Side-chain edits at the interface of a nanobody with an archaeal DUF424 protein

The target was a DUF424 domain-containing protein from Archaea, with the sequence: MNIVMKITEIRGEILLAAADSDILGKKFREKNLHIEVFPSFYGEVKVTDEMFISSLNMCTIANLVGKHTVELAIENGYIDKDNVLYIDGVPYAQYAKMFQ

The starting binder was a nanobody (VHH) with the sequence: EVQLLESGGGEVQPGGSLRLSCAASGFTLSIWPTSWYRQAPGKQREWVSTIVRDGTTYYAESVKGRFTISRDNAKNTLYLQMSSLRAEDTAVYYCAKSKFLSIILPDGEITPDYWGQGTLVTVKP

This is the structural model for those sequences.
């Protein structure tokens, strides 16, 4: 299993934070941008691709980091490839459902 | 729609204290990084402080030890407690929402996508 994720519910929002398991705990920097893949934010629980995609369908906000995680979200229609940011070659994507 | 409404500015003596508030609507403040910025007359807007989802706080060197950022998640409100105020702290203070959930600058500054209208703080002799 190549994805870690954590689901947090706050005030009616369902936040899915997911990342490739092999970058958990790492920092990436490029120019003035910085991302740290905190276990406290992205979780430490490994999940199947199917569990991740099911959670994407249910969340109101998603924060996705890593090649496998972001590519899977693109392939399943949740992320537009043109809206992906790259920081030190690591893809980062986020979305929020419009009606929230 | 996203809105940010600052309040609590006013006139204060050097060494005094003020607490600024920023009421947020249209987003959940505890999910998105949020910051205070300030702009003195004739100067560029400068970053002051950030709080992120897990409660970690960041401060500009010029305010460390004097300013405290905090939030009340139930009220969806951001605060800036200012103490030991100096003349150089005179500025319009703005709250700002990060465009990104987890991308910040190394010092803690955000990339803002929404700003409040500002509240004026004047430190007088």
């Amino acid at each position: 299993m190549n994805i870690v994720m954590k689901i947090t519910e706050i005030r009616g929002e369902i936040l899915l934070a997911a990342a490739d398991s092999d970058i958990l705990g790492k920092k990436f920097r490029e120019k003035n941008l910085h991302i740290e893949v905190f276990p406290s934010f992205y979780g430490e629980v490994k999940v199947t691709d199917e569990m991740f995609i099911s959670s994407l369908n249910m969340c109101t906000i998603a924060n996705l980091v890593g090649k496998h995680t972001v590519e899977l979200a693109i392939e399943n229609g949740y992320i537009d490839k043109d809206n992906v940011l790259y920081i030190d070659g690591v893809p980062y994507a986020q979305y929020a459902k419009m009606f929230q | 729609e996203v809105q940010l409404l600052e309040s609590g500015g006013g006139e204060v003596q050097p060494g005094g204290s003020l607490r600024l508030s920023c009421a947020a609507s249209g987003f959940t403040l505890s999910i998105w990084p949020t910051s205070w910025y300030r702009q003195a007359p004739g100067k560029q807007r400068e970053w002051v402080s950030t709080i992120v989802r897990d409660g970690t706080t960041y401060y500009a060197e010029s305010v460390k030890g004097r300013f405290t950022i905090s939030r009340d998640n139930a009220k969806n409100t951001l605060y800036l407690q200012m103490s030991s105020l100096r003349a150089e702290d005179t500025a319009v203070y703005y709250c700002a929402k990060s465009k990104f959930l987890s991308i910040i600058l190394p010092d803690g500054e955000i990339t803002p996508d929404y700003w409040g209208q500002g509240t004026l703080v004047t430190v007088k002799p």

Residues are numbered sequentially along each chain, not by an antibody scheme. All structures and outcomes were predicted, and no binding was measured.

The site consisted mostly of target strands, together with helical Phe41 and Tyr42 and the loop residues Arg11 and Asn32. In the starting model, the binder's CDR3, from Lys99 to Leu105, lay against nonpolar target residues including Leu33, Ile61, Leu85 and Ile87, and formed hydrogen bonds with His34, Tyr42, Asn63, Tyr92 and Gln94. Elsewhere on the binder, Ile31 of CDR1 met target Ile10, Glu13 and Ile61, Arg53 of CDR2 reached Thr8 and Phe41, and the backbone of framework Asn73 bonded to Arg11.

In the first round, variant L101Y was predicted to be a poorer binder than the starting design. Leu101 had rested against target Ile61, Asn63 and Gln94 while its backbone bonded to Tyr92 and Gln94. The variant could not be placed reliably, so crowding by the larger ring was only a possible explanation. Leucine was kept.

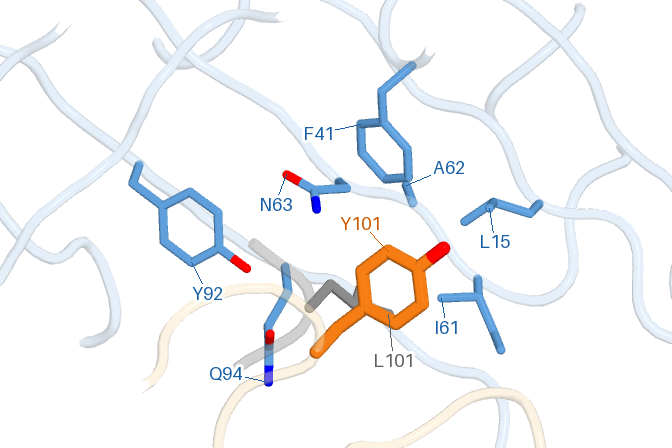
L101Y near target Ile61, Asn63, Tyr92 and Gln94, with the old side chain in gray, the new one in orange and target residues in blue. The close-ups each come from a single predicted structure, whose polar contacts are dashed; the discussion ignores those that don't recur across predictions.

The modelled effect of I104Q in round two was to improve target engagement. Ile104 had paired with target His34 through a hydrogen bond between the main chains. Gln104 preserved this pairing and added a bond from its backbone to His34, while binder Ile103 gained contact with target Leu85. Removing a β-branched side chain may have let this stretch of CDR3 settle more closely. The variant became the running best.

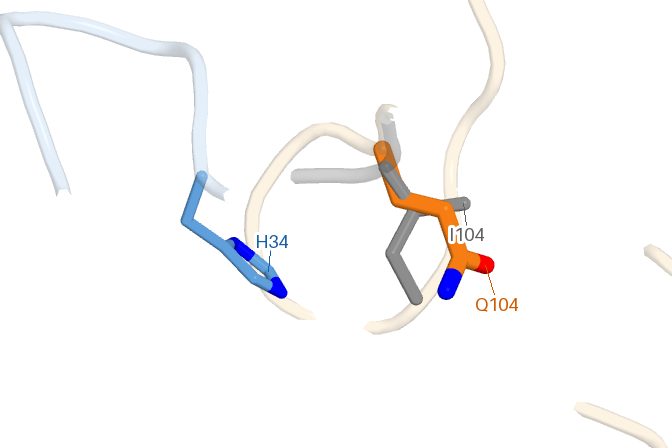
I104Q beside target His34.

When S102R/I103L was introduced in round three, the predicted verdict was impaired binding. Ser102 had hydrogen-bonded to target Tyr42 and Asn63. Arg102 gave up these bonds, reaching instead to Phe38, Phe41 and the backbone of Glu36. Ile103 had nestled among target Leu33, Leu85, Ile87 and Tyr92, whereas Leu103 only grazed His34. Binder Arg53 also lost target Phe41, and binder Leu101 its backbone bond to Tyr92. Either edit could have been responsible, and neither was retained.

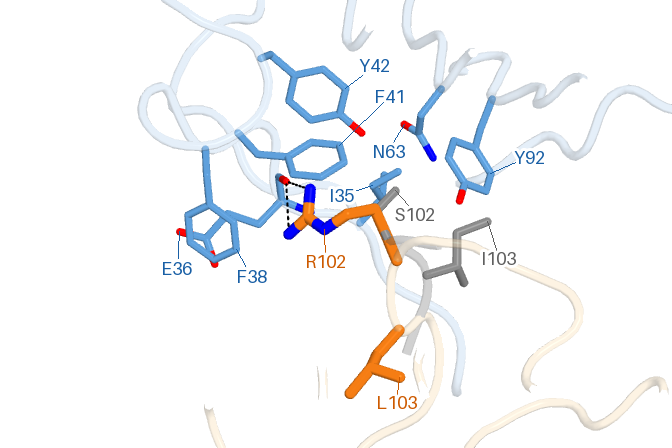
S102R/I103L with target Glu36, Phe38, Phe41, Tyr42, Asn63 and Tyr92.

With I31K in round four, the binder's engagement was expected to be severely impaired. Ile31 had lain against target Ile10, Glu13 and Ile61, and the lysine variant yielded no dependable pose. Although Glu13 offered an opposite charge, the cost of placing a charged group beside the target's isoleucines may have outweighed any attraction. Ile31 stayed.

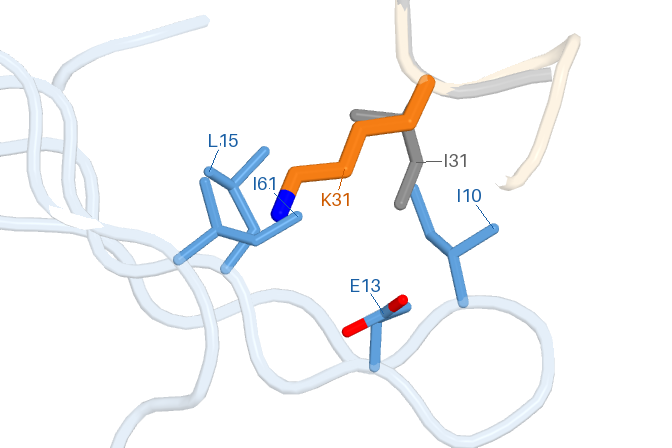
I31K superimposed on the earlier design's pose, with target Ile10, Glu13, Leu15 and Ile61.

In round five, K99N/L105Y sharply reduced predicted binding. The backbone of Lys99 had bonded to target Gln94, and Leu105 had leaned on the loop residue Asn32. The edits thus altered both ends of the contacting stretch of CDR3, but without a trustworthy model of the variant, the contacts could not explain the loss. Both were discarded.

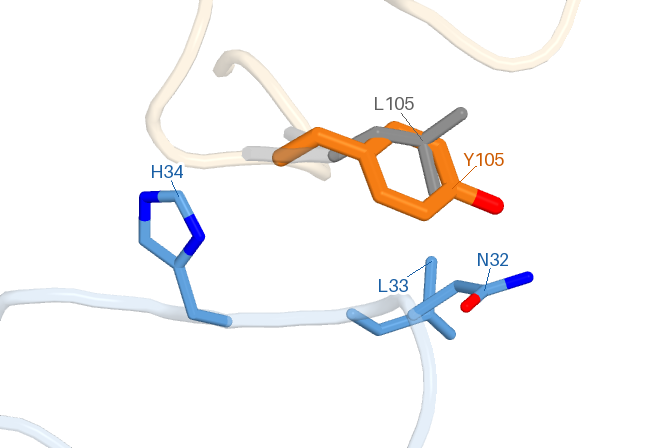
L105Y superimposed on the earlier design's pose, with target Asn32, Leu33 and His34.

When W32Y/Q104I was introduced into the running best in round six, computed binding was weakened. Trp32 had been in contact with target Gln94, and Gln104 had held His34 through its backbone; the variant's placement was uncertain. Restoring Ile104 undid an earlier gain and plausibly contributed, while the effect of the smaller ring at position 32 remained unresolved. The running best was unchanged.

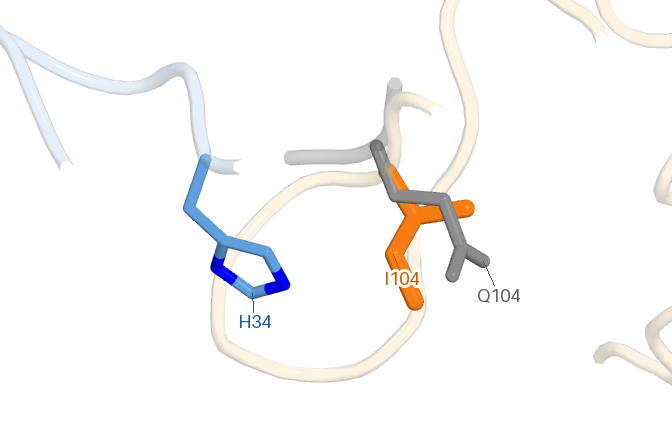
Q104I beside target His34.

Variant F100Y/I103V, in round seven, behaved as an improved binder in the prediction. Tyr100 lay against target Leu85 and Tyr92, just as Phe100 had. Val103 kept the contacts of isoleucine with target Leu33, Leu85, Ile87 and Tyr92 and added Ile35. The shorter branched side chain may have seated better in this hydrophobic patch, although the edits were not tested separately. Both were carried forward alongside Gln104.

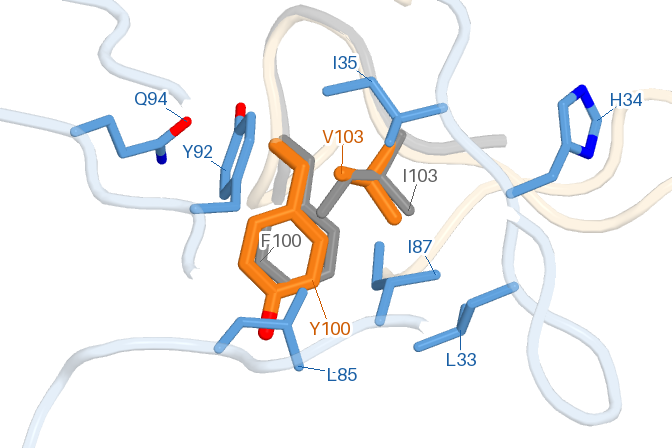
F100Y/I103V with target Leu33, Ile35, Leu85, Ile87 and Tyr92.

The predicted effect of T28K/R53V in round eight was reduced engagement. Thr28 had touched target Arg11 and Glu13 and hydrogen-bonded to the latter; Lys28 retained only the packing against Glu13. Val53 still met target Phe41, as arginine had, but binder Pro106 lost contact with target Asn32. The missing threonine bond was one plausible cause, and the pair was dropped.

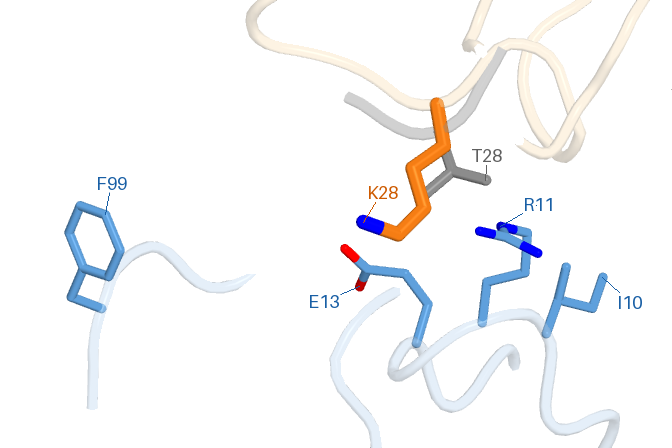
T28K with target Ile10, Arg11, Glu13 and Phe99.

For G26V in round nine, the computed verdict was essentially no change in binding. Gly26 had only brushed Met98, Phe99 and Gln100 at the target's C terminus, and Val26 remained just as loosely associated with Met98 and Phe99. Binder Asn76 gained packing and a hydrogen bond with target Arg11, without evident benefit. Position 26 appeared peripheral, and glycine was retained.

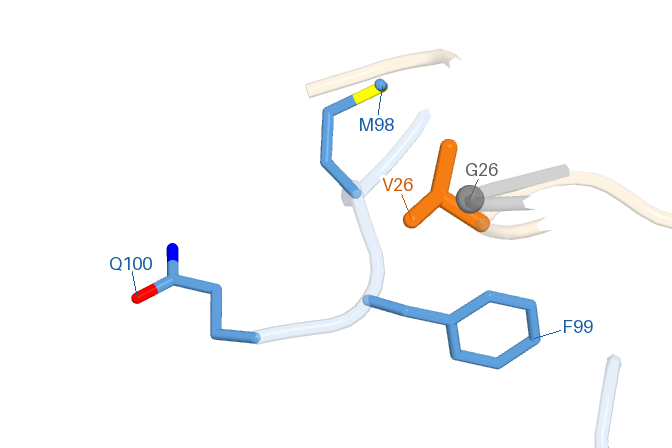
G26V near target Met98, Phe99 and Gln100.

Once the binder took on F27Y/K99Q in round ten, its engagement was expected to be greatly impaired. Phe27 had made only glancing contact with target Met98 and Phe99, while the Lys99 backbone had bonded to Gln94. No reliable pose emerged, and the edits were rejected. A large loss had again accompanied replacement of Lys99, suggesting that its side chain might support the shape of CDR3, but a partner edit confounded each case.

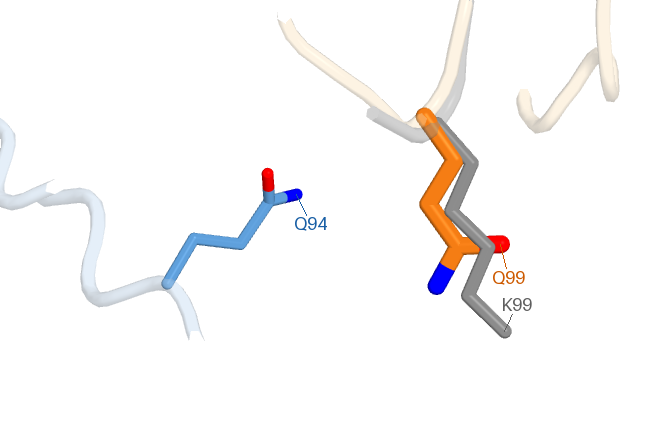
K99Q superimposed on the earlier design's pose, with target Gln94.

In round eleven, F27M/S102L reduced modelled binding. Met27 made no consistent contact where phenylalanine had skimmed the target. Leu102 lay against target Phe41 and Tyr42 but lacked the bonds that Ser102 had made to Tyr42, Asn63 and Tyr92. Binder Trp32 and Val103 also lost target Gln94 and Ile35, respectively, and Leu101 lost its backbone bond to Tyr92. As with arginine, a bulky residue at position 102 may have displaced its neighbours. Neither edit was kept.

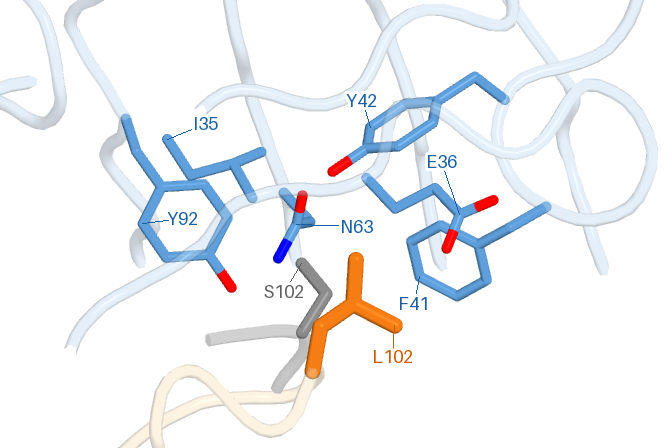
S102L with target Phe41, Tyr42, Asn63 and Tyr92.

When S102T was introduced in round twelve, predicted binding was improved. Thr102 preserved the serine's hydrogen bonds to target Tyr42 and Asn63 and its backbone bond to Tyr92, and it gained packing against Ile35 and Phe41. Threonine keeps the hydroxyl and adds a methyl group, which probably let it fill nonpolar space without sacrificing the polar partners. It entered the running best.

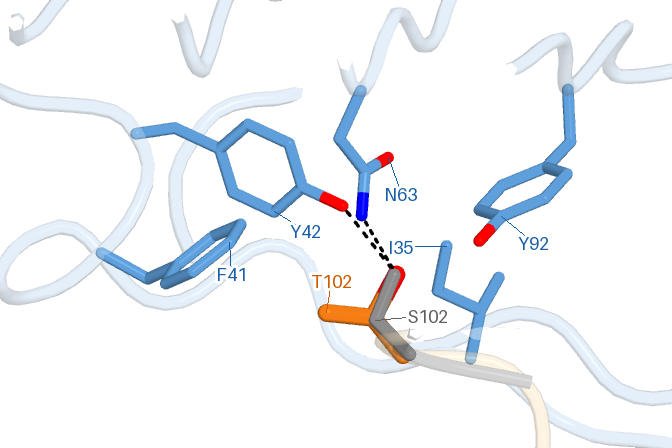
S102T with target Ile35, Phe41, Tyr42, Asn63 and Tyr92.

Variant I31L, in round thirteen, was predicted to bind about as well as the running best. Leu31 kept target Ile10 and Glu13 but lost Ile61, and the packing of binder Thr28 shifted from target Arg11 to Glu13. Together with the lysine result, this suggested that nonpolar character mattered more here than exact shape. Isoleucine remained in place.

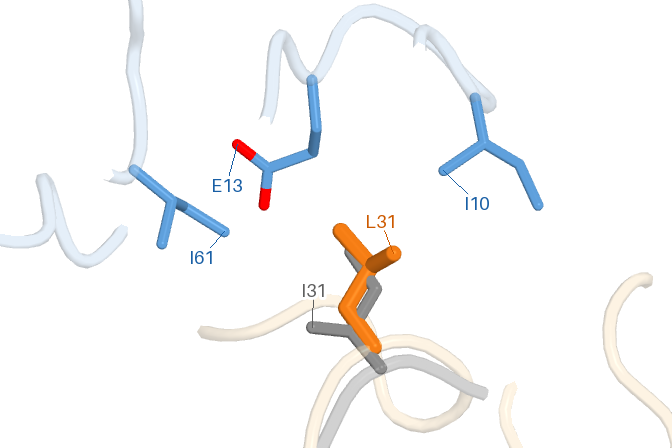
I31L with target Ile10, Glu13 and Ile61.

The computed effect of Q104F in round fourteen was improved engagement. Phe104 made the same backbone bonds to target His34 as Gln104, so the contacts did not explain the gain. Glutamine and phenylalanine differ greatly in polarity but both lack the β-branch of isoleucine, leaving an influence on loop conformation as one possibility. Phe104 was carried forward.

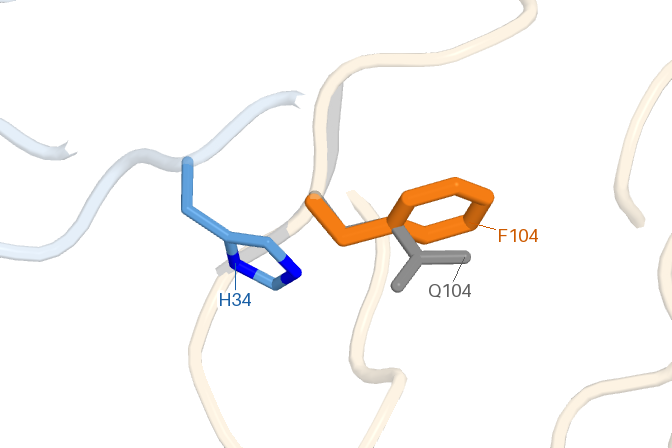
Q104F beside target His34.

With S30Q/T102D in round fifteen, the predicted verdict was an improvement in binding. Ser30 had scarcely reached target Ile10 and Arg11, whereas the longer Gln30 rested against both. Asp102 retained the threonine's packing with target Ile35 and Phe41 and its bonds to Tyr42 and Asn63, and now engaged Tyr92 through its side chain instead of its backbone. A compact carboxylate plausibly suited this cluster of hydrogen-bond donors. Binder Arg53 also gained contact with target Ile10. Both edits were adopted, though their contributions could not be separated.

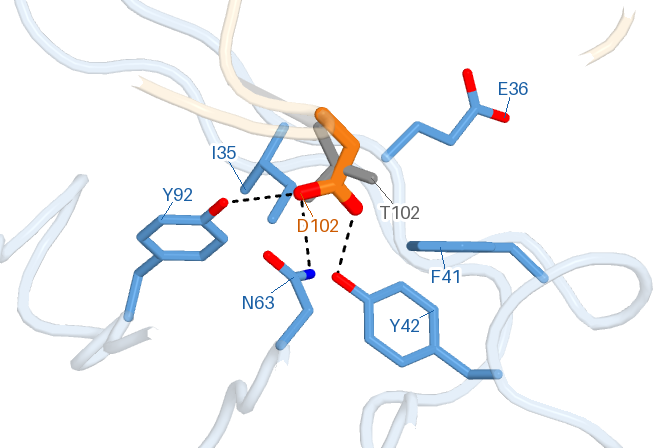
T102D with target Ile35, Phe41, Tyr42, Asn63 and Tyr92.

When the binder took on L101R in round sixteen, its engagement was expected to be severely weakened. Leu101 had sat against target Asn63, with its backbone bonded to Tyr92 and Gln94, and the arginine variant could not be positioned with confidence. Like tyrosine, arginine is larger and more polar than leucine, and either property may have disturbed this closely held segment. The edit was discarded.

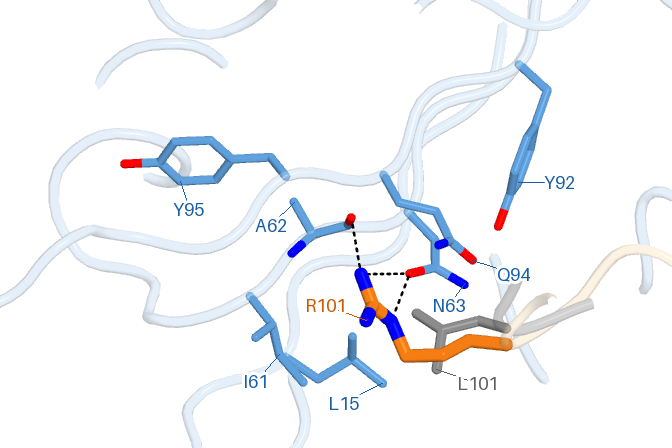
L101R with target Leu15, Ile61, Asn63, Tyr92 and Gln94.

The best design overall was that of round fifteen, which differed from the start by S30Q/F100Y/S102D/I103V/I104F. Its interface was modelled with confidence, and it was predicted to be a far better binder than the starting design. Its sequence was: EVQLLESGGGEVQPGGSLRLSCAASGFTLQIWPTSWYRQAPGKQREWVSTIVRDGTTYYAESVKGRFTISRDNAKNTLYLQMSSLRAEDTAVYYCAKSKYLDVFLPDGEITPDYWGQGTLVTVKP

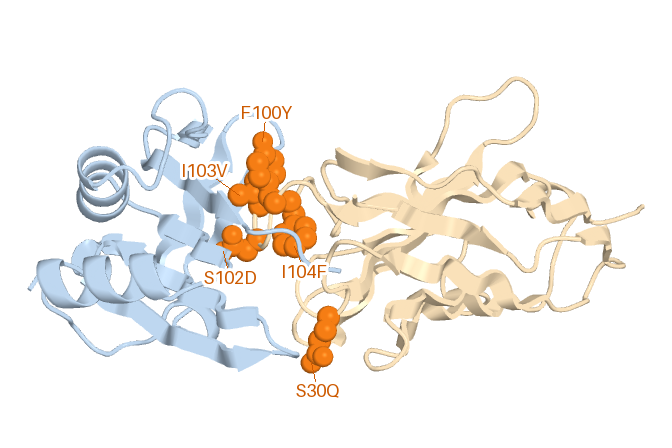
The whole final complex, with the target in pale blue, the binder in pale orange and side chains that differ from the start as orange spheres.

Taken together, the predictions favored an interface carried by binder residues 99 to 106, with backbone bonds to target His34, Tyr92 and Gln94. Position 102 was best served by a small polar side chain able to bond to target Tyr42 and Asn63 while touching Ile35 and Phe41, as threonine did and as aspartate did in the company of Gln30. The favored designs had leucine at 101, valine at 103 in the patch around target Leu33 and Ile87 (introduced together with Tyr100), and phenylalanine ahead of glutamine and isoleucine at 104. In CDR1, they had an aliphatic residue at 31 beside target Ile10 and kept Thr28 bonded to Glu13. The clearest changes to avoid were lysine at 31 and tyrosine or arginine at 101. On the weaker evidence of paired edits, the predictions also disfavored bulky residues at 102, leucine at 103, lysine at 28 and replacement of Lys99.